An arginine on one of the target's helices is the most distinctive residue of this site, offering both a long stem for packing and a charged tip for polar partners. The target is a C-GCAxxG-C-C family protein from Bacteroidia, possibly a single domain of it.

Target sequence: MEIKRSEQAKETFASGFNCAQSVLSTYGKEYFKNEADALRMASGFGAGMSYRGEVCGAVTAALMVLGLKHGFDKLEDKDAFIEKSRTLIEQFEKENGSILCRKLLCVDVNTPDGLAEARENGLFRKTCPRYIESACNLLEDTL

The starting minibinder has 65 residues: NAAEERLRAFLRKVAEGFIRMDGFDSPTAREALRLIDEGRLDEAIELVEENHPGARRLAENVRAQ

In silico complex, binder last:
């Protein structure tokens, strides 16, 4: 029995990788020659782009995966891809209330106090798996 | 047995992952590691699930290979 990709992504996250690494390394297996390239590429997107609380790494990685499968390398195909991309973002926002890490965590990790709170209370490990699963499920519907 | 050893290794990896995510040797991670060392794997699974939603399913996948 094959393990769901959402579960593989959550396992990667559980071992300590960020949410973007978790999604990209899982869904990107057929596009990268080795997992390390996906992990390296996604390194900067955790905690809303390196702890700035901006766009959730699961969302940015989902867009990268969407690009790998359905992306355009001919300009006449641009509008079709952007429509898929926007739909994924809007669905994530509808399910979860925002695409921004600081909103999803309800703490601004781009401040010393907010980061300390997130770490001391385990907010990343308690919260982010839900958003990883949400992004993965949206990918399963779109790929 | 082999399934139990895989489960121990998985749970330890997750508990160590908590330390990386928390940024310190948190009480939660220490308690998880204690339960694992004592062989109380079902209790460790529940503690980890409370602190990382979905971990129970991951543990079951590890048992099943």
């Amino acid at each position: 029995m094959e393990i769901k990709r959402s579960e593989q992504a959550k396992e990667t996250f559980a071992s300590g990788f960020n949410c973007a690494q978790s999604v990209l390394s899982t869904y990107g297996k057929e596009y990268f020659k080795n997992e390390a390239d996906a992990l390296r590429m996604a390194s900067g997107f955790g905690a809303g782009m390196s702890y700035r609380g901006e766009v959730c790494g699961a969302v940015t990685a989902a867009l990268m995966v969407l690009g790998l499968k359905h992306g355009f390398d001919k300009l006449e195909d641009k509008d079709a891809f952007i429509e898929k991309s926007r739909t994924l973002i809007e669905q994530f926002e509808k399910e979860n209330g925002s695409i921004l890490c600081r909103k999803l965590l309800c703490v601004d990790v781009n401040t010393p106090d907010g980061l300390a709170e997130a770490r001391e209370n385990g907010l990343f490990r308690k919260t982010c798996p839900r958003y990883i699963e949400s992004a993965c499920n949206l990918l399963e519907d779109t790929l | 047995n082999a399934a139990e050893e895989r489960l121990r290794a998985f749970l330890r990896k997750v508990a160590e992952g908590f330390i990386r995510m928390d940024g310190f040797d948190s009480p939660t991670a220490r308690e998880a590691l204690r339960l694992i060392d004592e062989g109380r794997l079902d209790e460790a699974i529940e503690l980890v699930e409370e602190n990382h939603p979905g971990a129970r399913r991951l543990a079951e996948n590890v048992r099943a290979q």

All structures and binding effects here are computed, and none has been tested by experiment.

At the start, that arginine, target Arg125, is surrounded by binder Phe18, Met21, Asp22, Thr28 and Asn51. The binder's first and fourth helices also meet the target stretch from Glu7 to Ser15. Each design is made from the reference, meaning the best design so far, and compared with it.

What N51E with V62A does, basically, is sharply reduce predicted binding. Binder Asn51, in helix 3, hydrogen-bonds to target Arg125 through both backbone and side chain, while binder Val62 has no steady contact. Glutamate might seem a natural partner for arginine, but the variant cannot be placed reliably, and the pair is dropped.

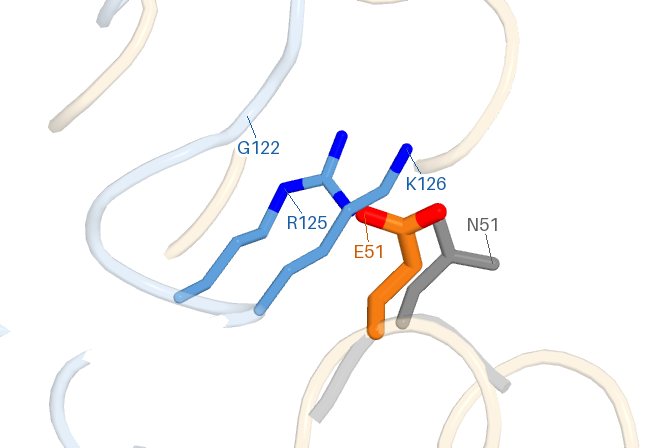
N51E overlaid on the earlier pose near target Arg125 and Lys126, with the old side chain gray, the new one orange and target residues blue. In every panel, a dashed line is a polar contact in that particular model; some don't hold up in repeat predictions, and the text doesn't count them.

Against the reference, V14H with R57Q is predicted to give a much poorer binder. Binder Val14, in helix 1, rests on target Ala14, and binder Arg57, in helix 4, forms a salt bridge with target Glu7. Histidine adds polar bulk and glutamine removes a charge, so either could be responsible.

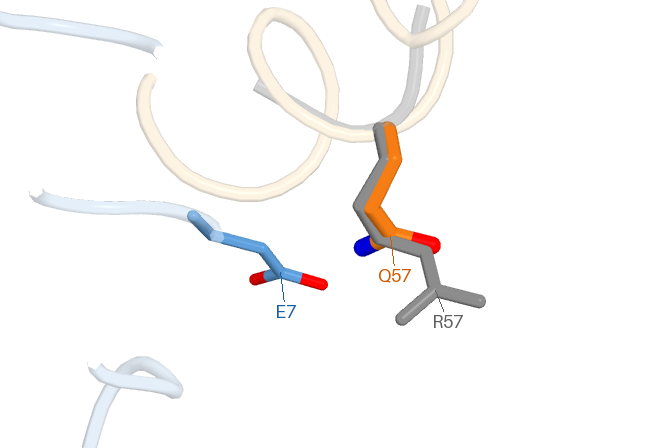
R57Q overlaid on the earlier pose beside target Glu7.

For N51L, the predicted outcome is a large loss of affinity. Leucine is roughly the size of asparagine, but its side chain cannot hydrogen-bond. No dependable binding mode emerges, which suggests that target Arg125 needs a polar partner here.

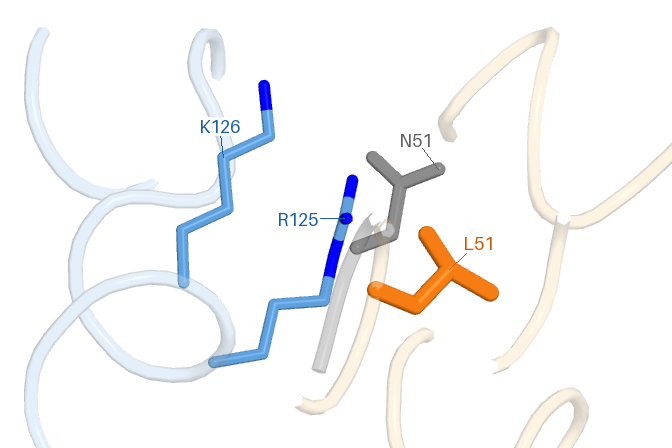
N51L overlaid on the earlier pose beside target Arg125 and Lys126.

What F18Y with T28D does is greatly weaken modelled binding. Binder Phe18 in helix 1 and Thr28 in helix 2 both lie against target Arg125. The replacements make this packing surface more polar, but their separate effects are unknown.

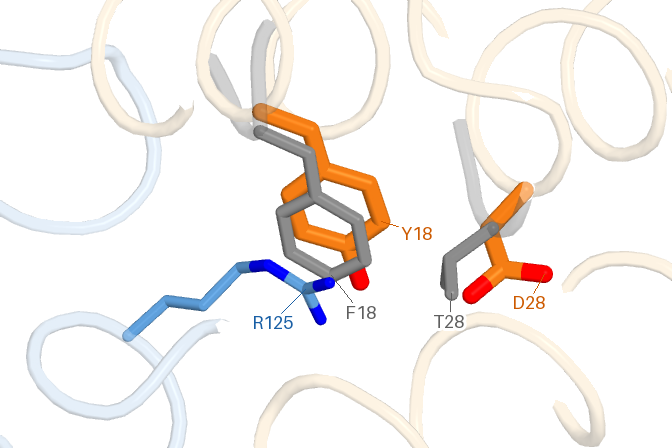
F18Y and T28D around target Arg125.

Compared with the reference, F24P with N51E is expected to bind far less well. Binder Phe24, in a loop, touches target Glu120. Proline restricts that loop's backbone, while glutamate again replaces the amide that bonds to target Arg125. The recurring N51E is a suspect, although it is never tested alone.

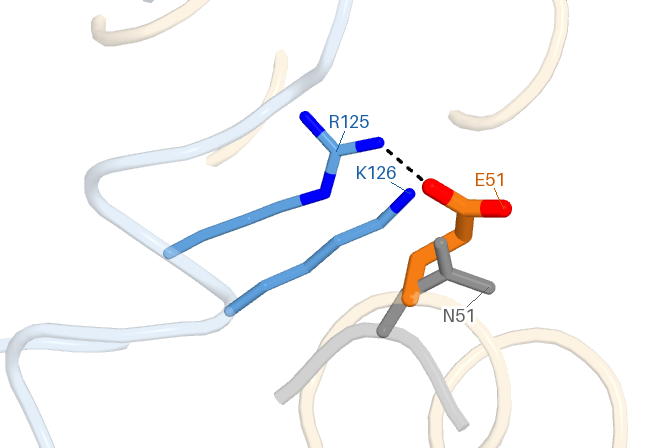
N51E beside target Arg125 and Lys126.

For T28V with V62A, the prediction is a gain of affinity. Binder Thr28 leans on target Arg125, whereas the new valine only grazes it, and binder position 62 makes no steady contact before or after. The contacts do not explain the gain, and neither replacement can take sole credit. Both enter the new reference.

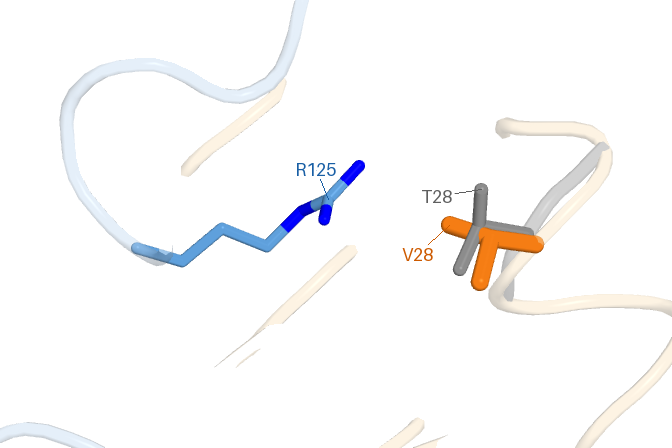
T28V beside target Arg125.

What D22Y does is cut predicted binding severely. Binder Asp22, in helix 1, forms a salt bridge with target Arg125. Tyrosine removes the negative charge and adds a large ring, probably depriving the arginine of its counter-charge.

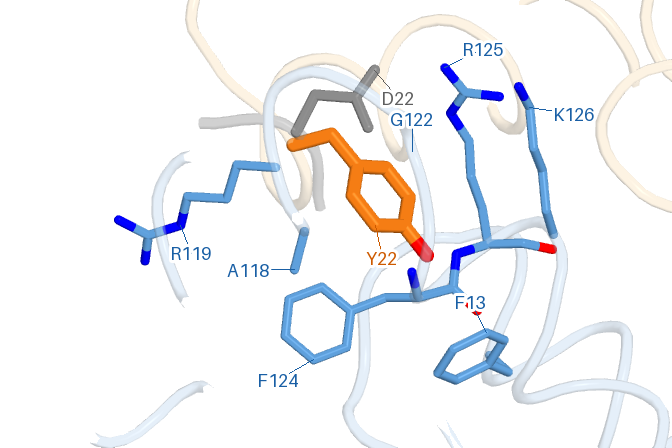
D22Y overlaid on the earlier pose among target Phe13, Arg119, Phe124 and Arg125.

Against the reference, F24G is predicted to make a better binder. The binder's loop gives up its phenylalanine contact with target Glu120, and glycine makes no lasting contact in return. The contacts offer no explanation, though glycine may let the loop turn with less strain. The replacement is carried forward.

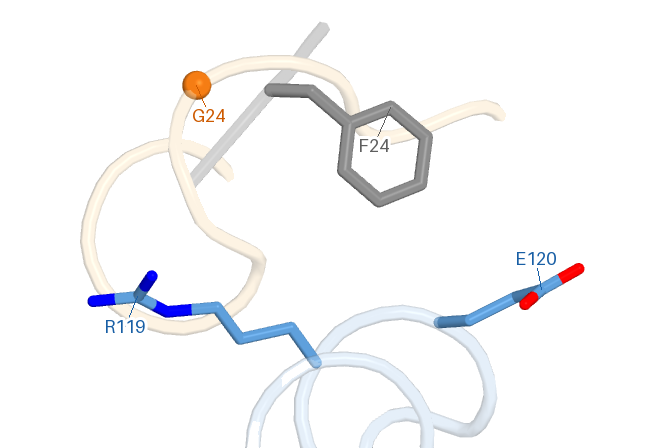
F24G near target Arg119 and Glu120.

For D22Y on this updated reference, the predicted outcome is again a large loss. Binder Asp22 now packs against target Arg125 as well as pairing with its charge. The nearby glycine apparently does nothing to make tyrosine acceptable.

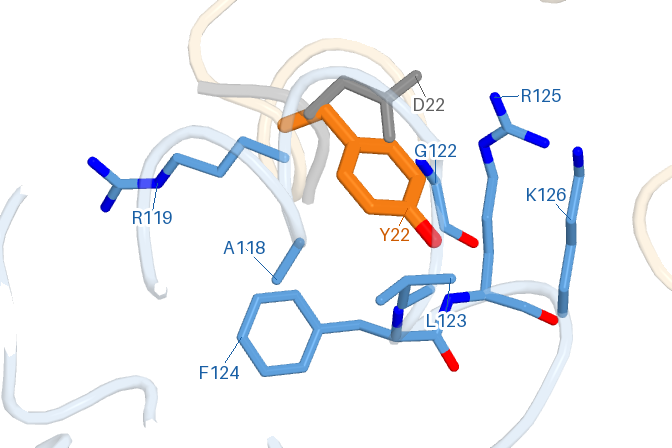
D22Y overlaid on the earlier pose among target Arg119, Leu123, Phe124 and Arg125.

What V14M with V28E does is lower modelled affinity steeply. Binder Met14 keeps valine's contact with target Ala14, and binder Glu28 exchanges packing on target Arg125 for a salt bridge. These contacts look favorable and leave the loss unexplained. An added salt bridge does not guarantee a better design.

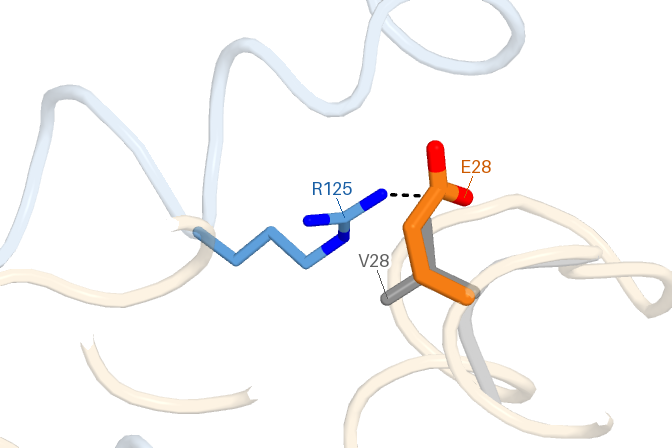
V28E beside target Arg125.

Relative to the reference, H52M is expected to bind better. Binder His52, in the loop after helix 3, sits against target Ala14 and Pro129. Methionine keeps both contacts and also reaches target Arg125, so its flexible, nonpolar chain plausibly fits this patch more closely. This design becomes the reference.

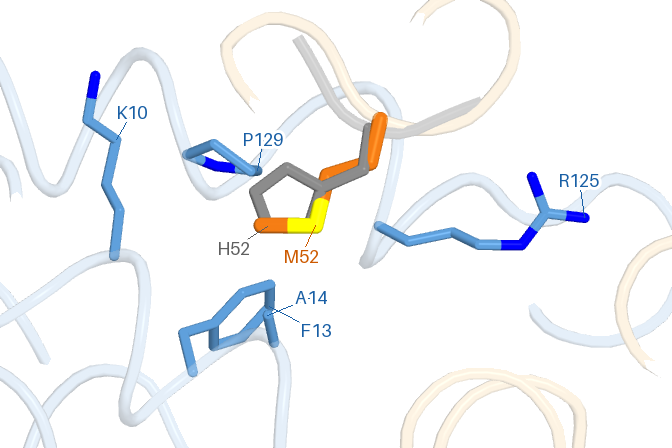
H52M among target Ala14, Arg125 and Pro129.

For M21N with R57P, the computed outcome is a large drop in affinity. Binder Met21, in helix 1, covers target Phe13, Ala14 and Arg125, and asparagine trades that packing for a hydrogen bond to the backbone of target Phe13. Binder Pro57 loses the salt bridge to target Glu7 and may disturb helix 4. Elsewhere, binder Arg20 gains contact with target Gly16, while binder Met52 loses target Arg125. Either replacement could account for the drop.

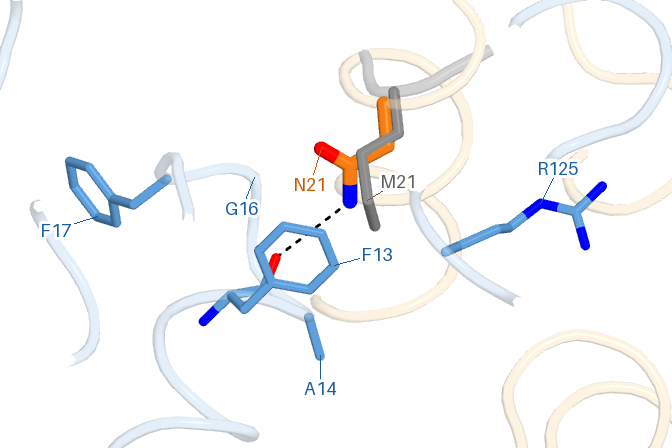
M21N among target Phe13, Ala14, Gly16 and Arg125.

What F18P does is strongly reduce predicted binding. The ring of binder Phe18 lies on target Arg125, whereas proline finds no steady partner and the binder sits differently. Lost packing and a distorted first helix are both plausible causes.

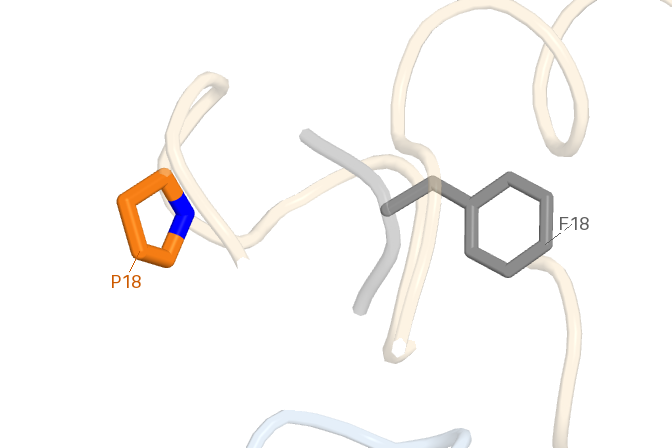
F18P, with the old binder laid onto the new pose.

Against the reference, D22S is predicted to leave a far weaker binder. Serine is small and polar but cannot reproduce the salt bridge from binder Asp22 to target Arg125. Since small and large neutral residues both fare badly here, lost charge is a likelier explanation than crowding.

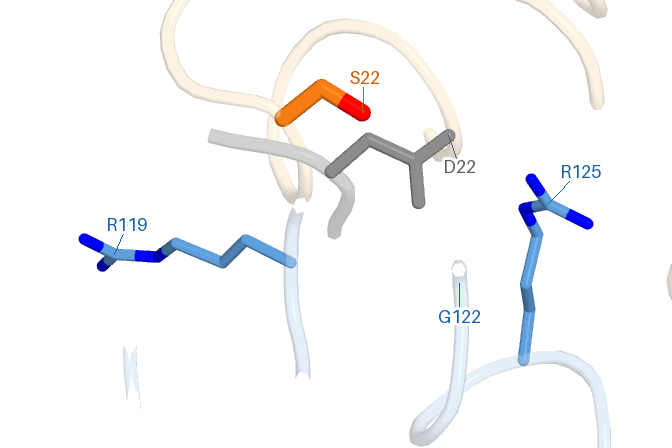
D22S overlaid on the earlier pose near target Arg119, Gly122 and Arg125.

For M21W, the prediction is essentially unchanged affinity. Binder Trp21 hydrogen-bonds to the backbone of target Phe13 and spreads over target Phe13, Gly16, Phe17, Asn18 and Phe124, while binder Gln65 picks up target Ile3. However, methionine's contacts with target Ala14 and Arg125 disappear. The gains and losses may cancel, and the reference keeps methionine.

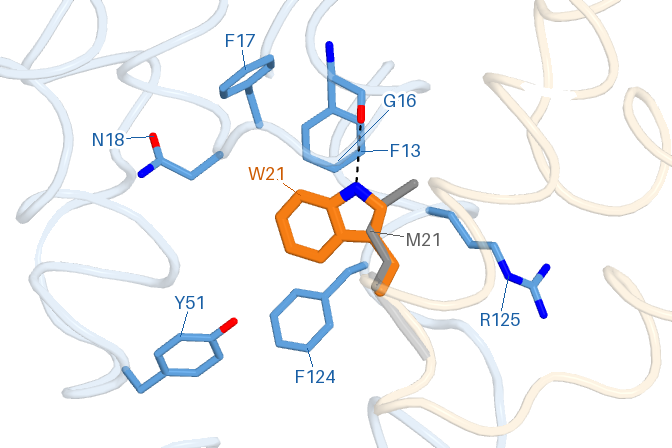
M21W among target Phe13, Gly16, Phe17, Asn18 and Phe124.

What F10M with L58D does is markedly weaken expected binding. Binder Phe10, in helix 1, rests on target Glu11, and binder Leu58, in helix 4, lies across target Glu7, Lys10 and Glu11. Aspartate could be repelled by those glutamates, though losing the aromatic ring may also matter.

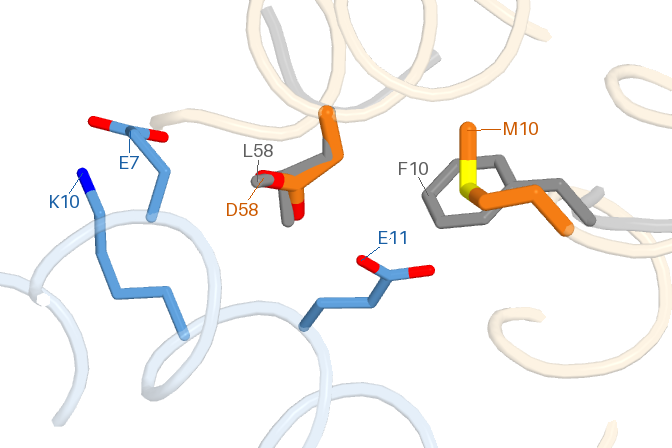
L58D and F10M near target Glu7, Lys10 and Glu11.

Compared with the reference, F10M with N51R is predicted to bind much worse. The ring against target Glu11 is again removed, and a positive charge replaces the binder amide that bonds to target Arg125. Repulsion between the arginines is plausible, but there is no trustworthy complex to inspect, and neither replacement is isolated.

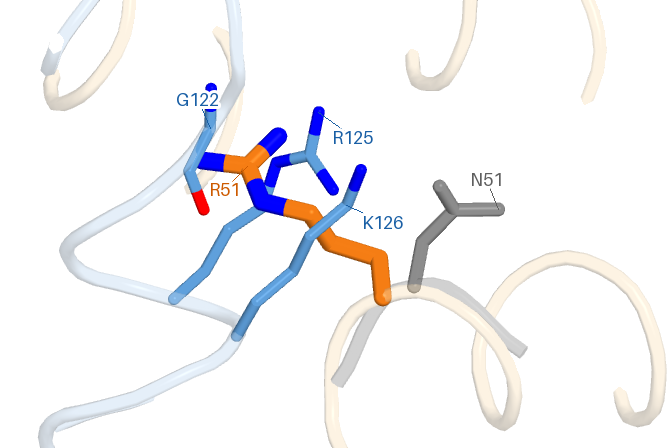
N51R overlaid on the earlier pose near target Gly122, Arg125 and Lys126.

For G17Y with R57S, the modelled outcome is a large loss of affinity. Binder Gly17, in helix 1, just brushes target Ala14, Ser15 and Gly16, so there may be no room for a ring. Serine also gives up the charge that pairs with target Glu7, leaving the cause ambiguous.

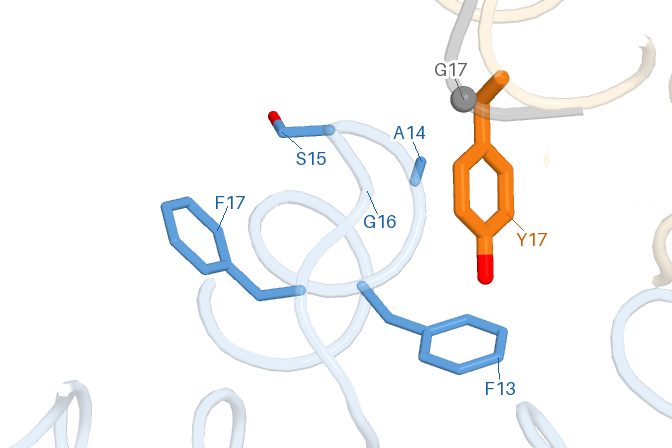
G17Y near target Ala14, Ser15 and Gly16.

The best design carries F24G, T28V, H52M and V62A. Its interface is modelled with confidence, and it is predicted to bind far better than the starting design.

Final sequence: NAAEERLRAFLRKVAEGFIRMDGGDSPVAREALRLIDEGRLDEAIELVEENMPGARRLAENARAQ

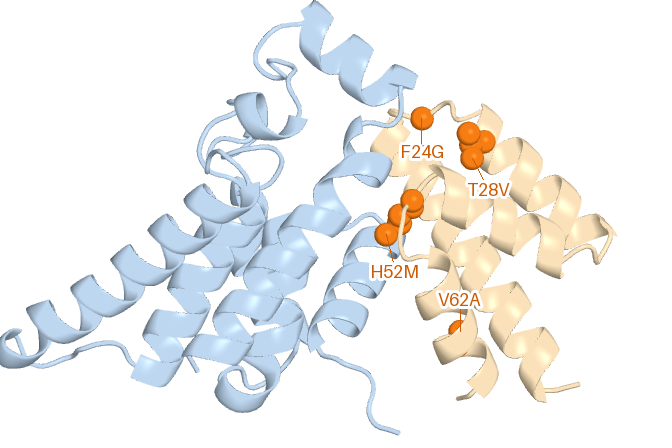
The whole final complex, with the target pale blue, the binder pale orange and side chains that differ from the start as orange spheres.

The predictions favor a binder that surrounds target Arg125 with an aromatic ring at position 18, an aspartate at 22 and a hydrogen-bonding asparagine at 51. Methionines at binder positions 21 and 52 extend the packing to target Phe13, Ala14 and Pro129, with tryptophan about as good at 21. Glycine is favored over phenylalanine at binder position 24, and binder Val28 and Ala62 are supported as a pair.

Along the target stretch from Glu7 to Ser15, the modelled interface uses positive charges at binder positions 13 and 57, hydrophobic side chains at 10 and 58, and hydrogen bonds from 20 and 61, although none of these is tested alone. The predictions argue against removing the binder's charge at 22, placing leucine at 51 or putting proline at 18. More tentatively, because the evidence comes from paired replacements, they disfavor charge at 51, bulk at 14 or 17, acids at 28 or 58, and loss of the arginine at 57.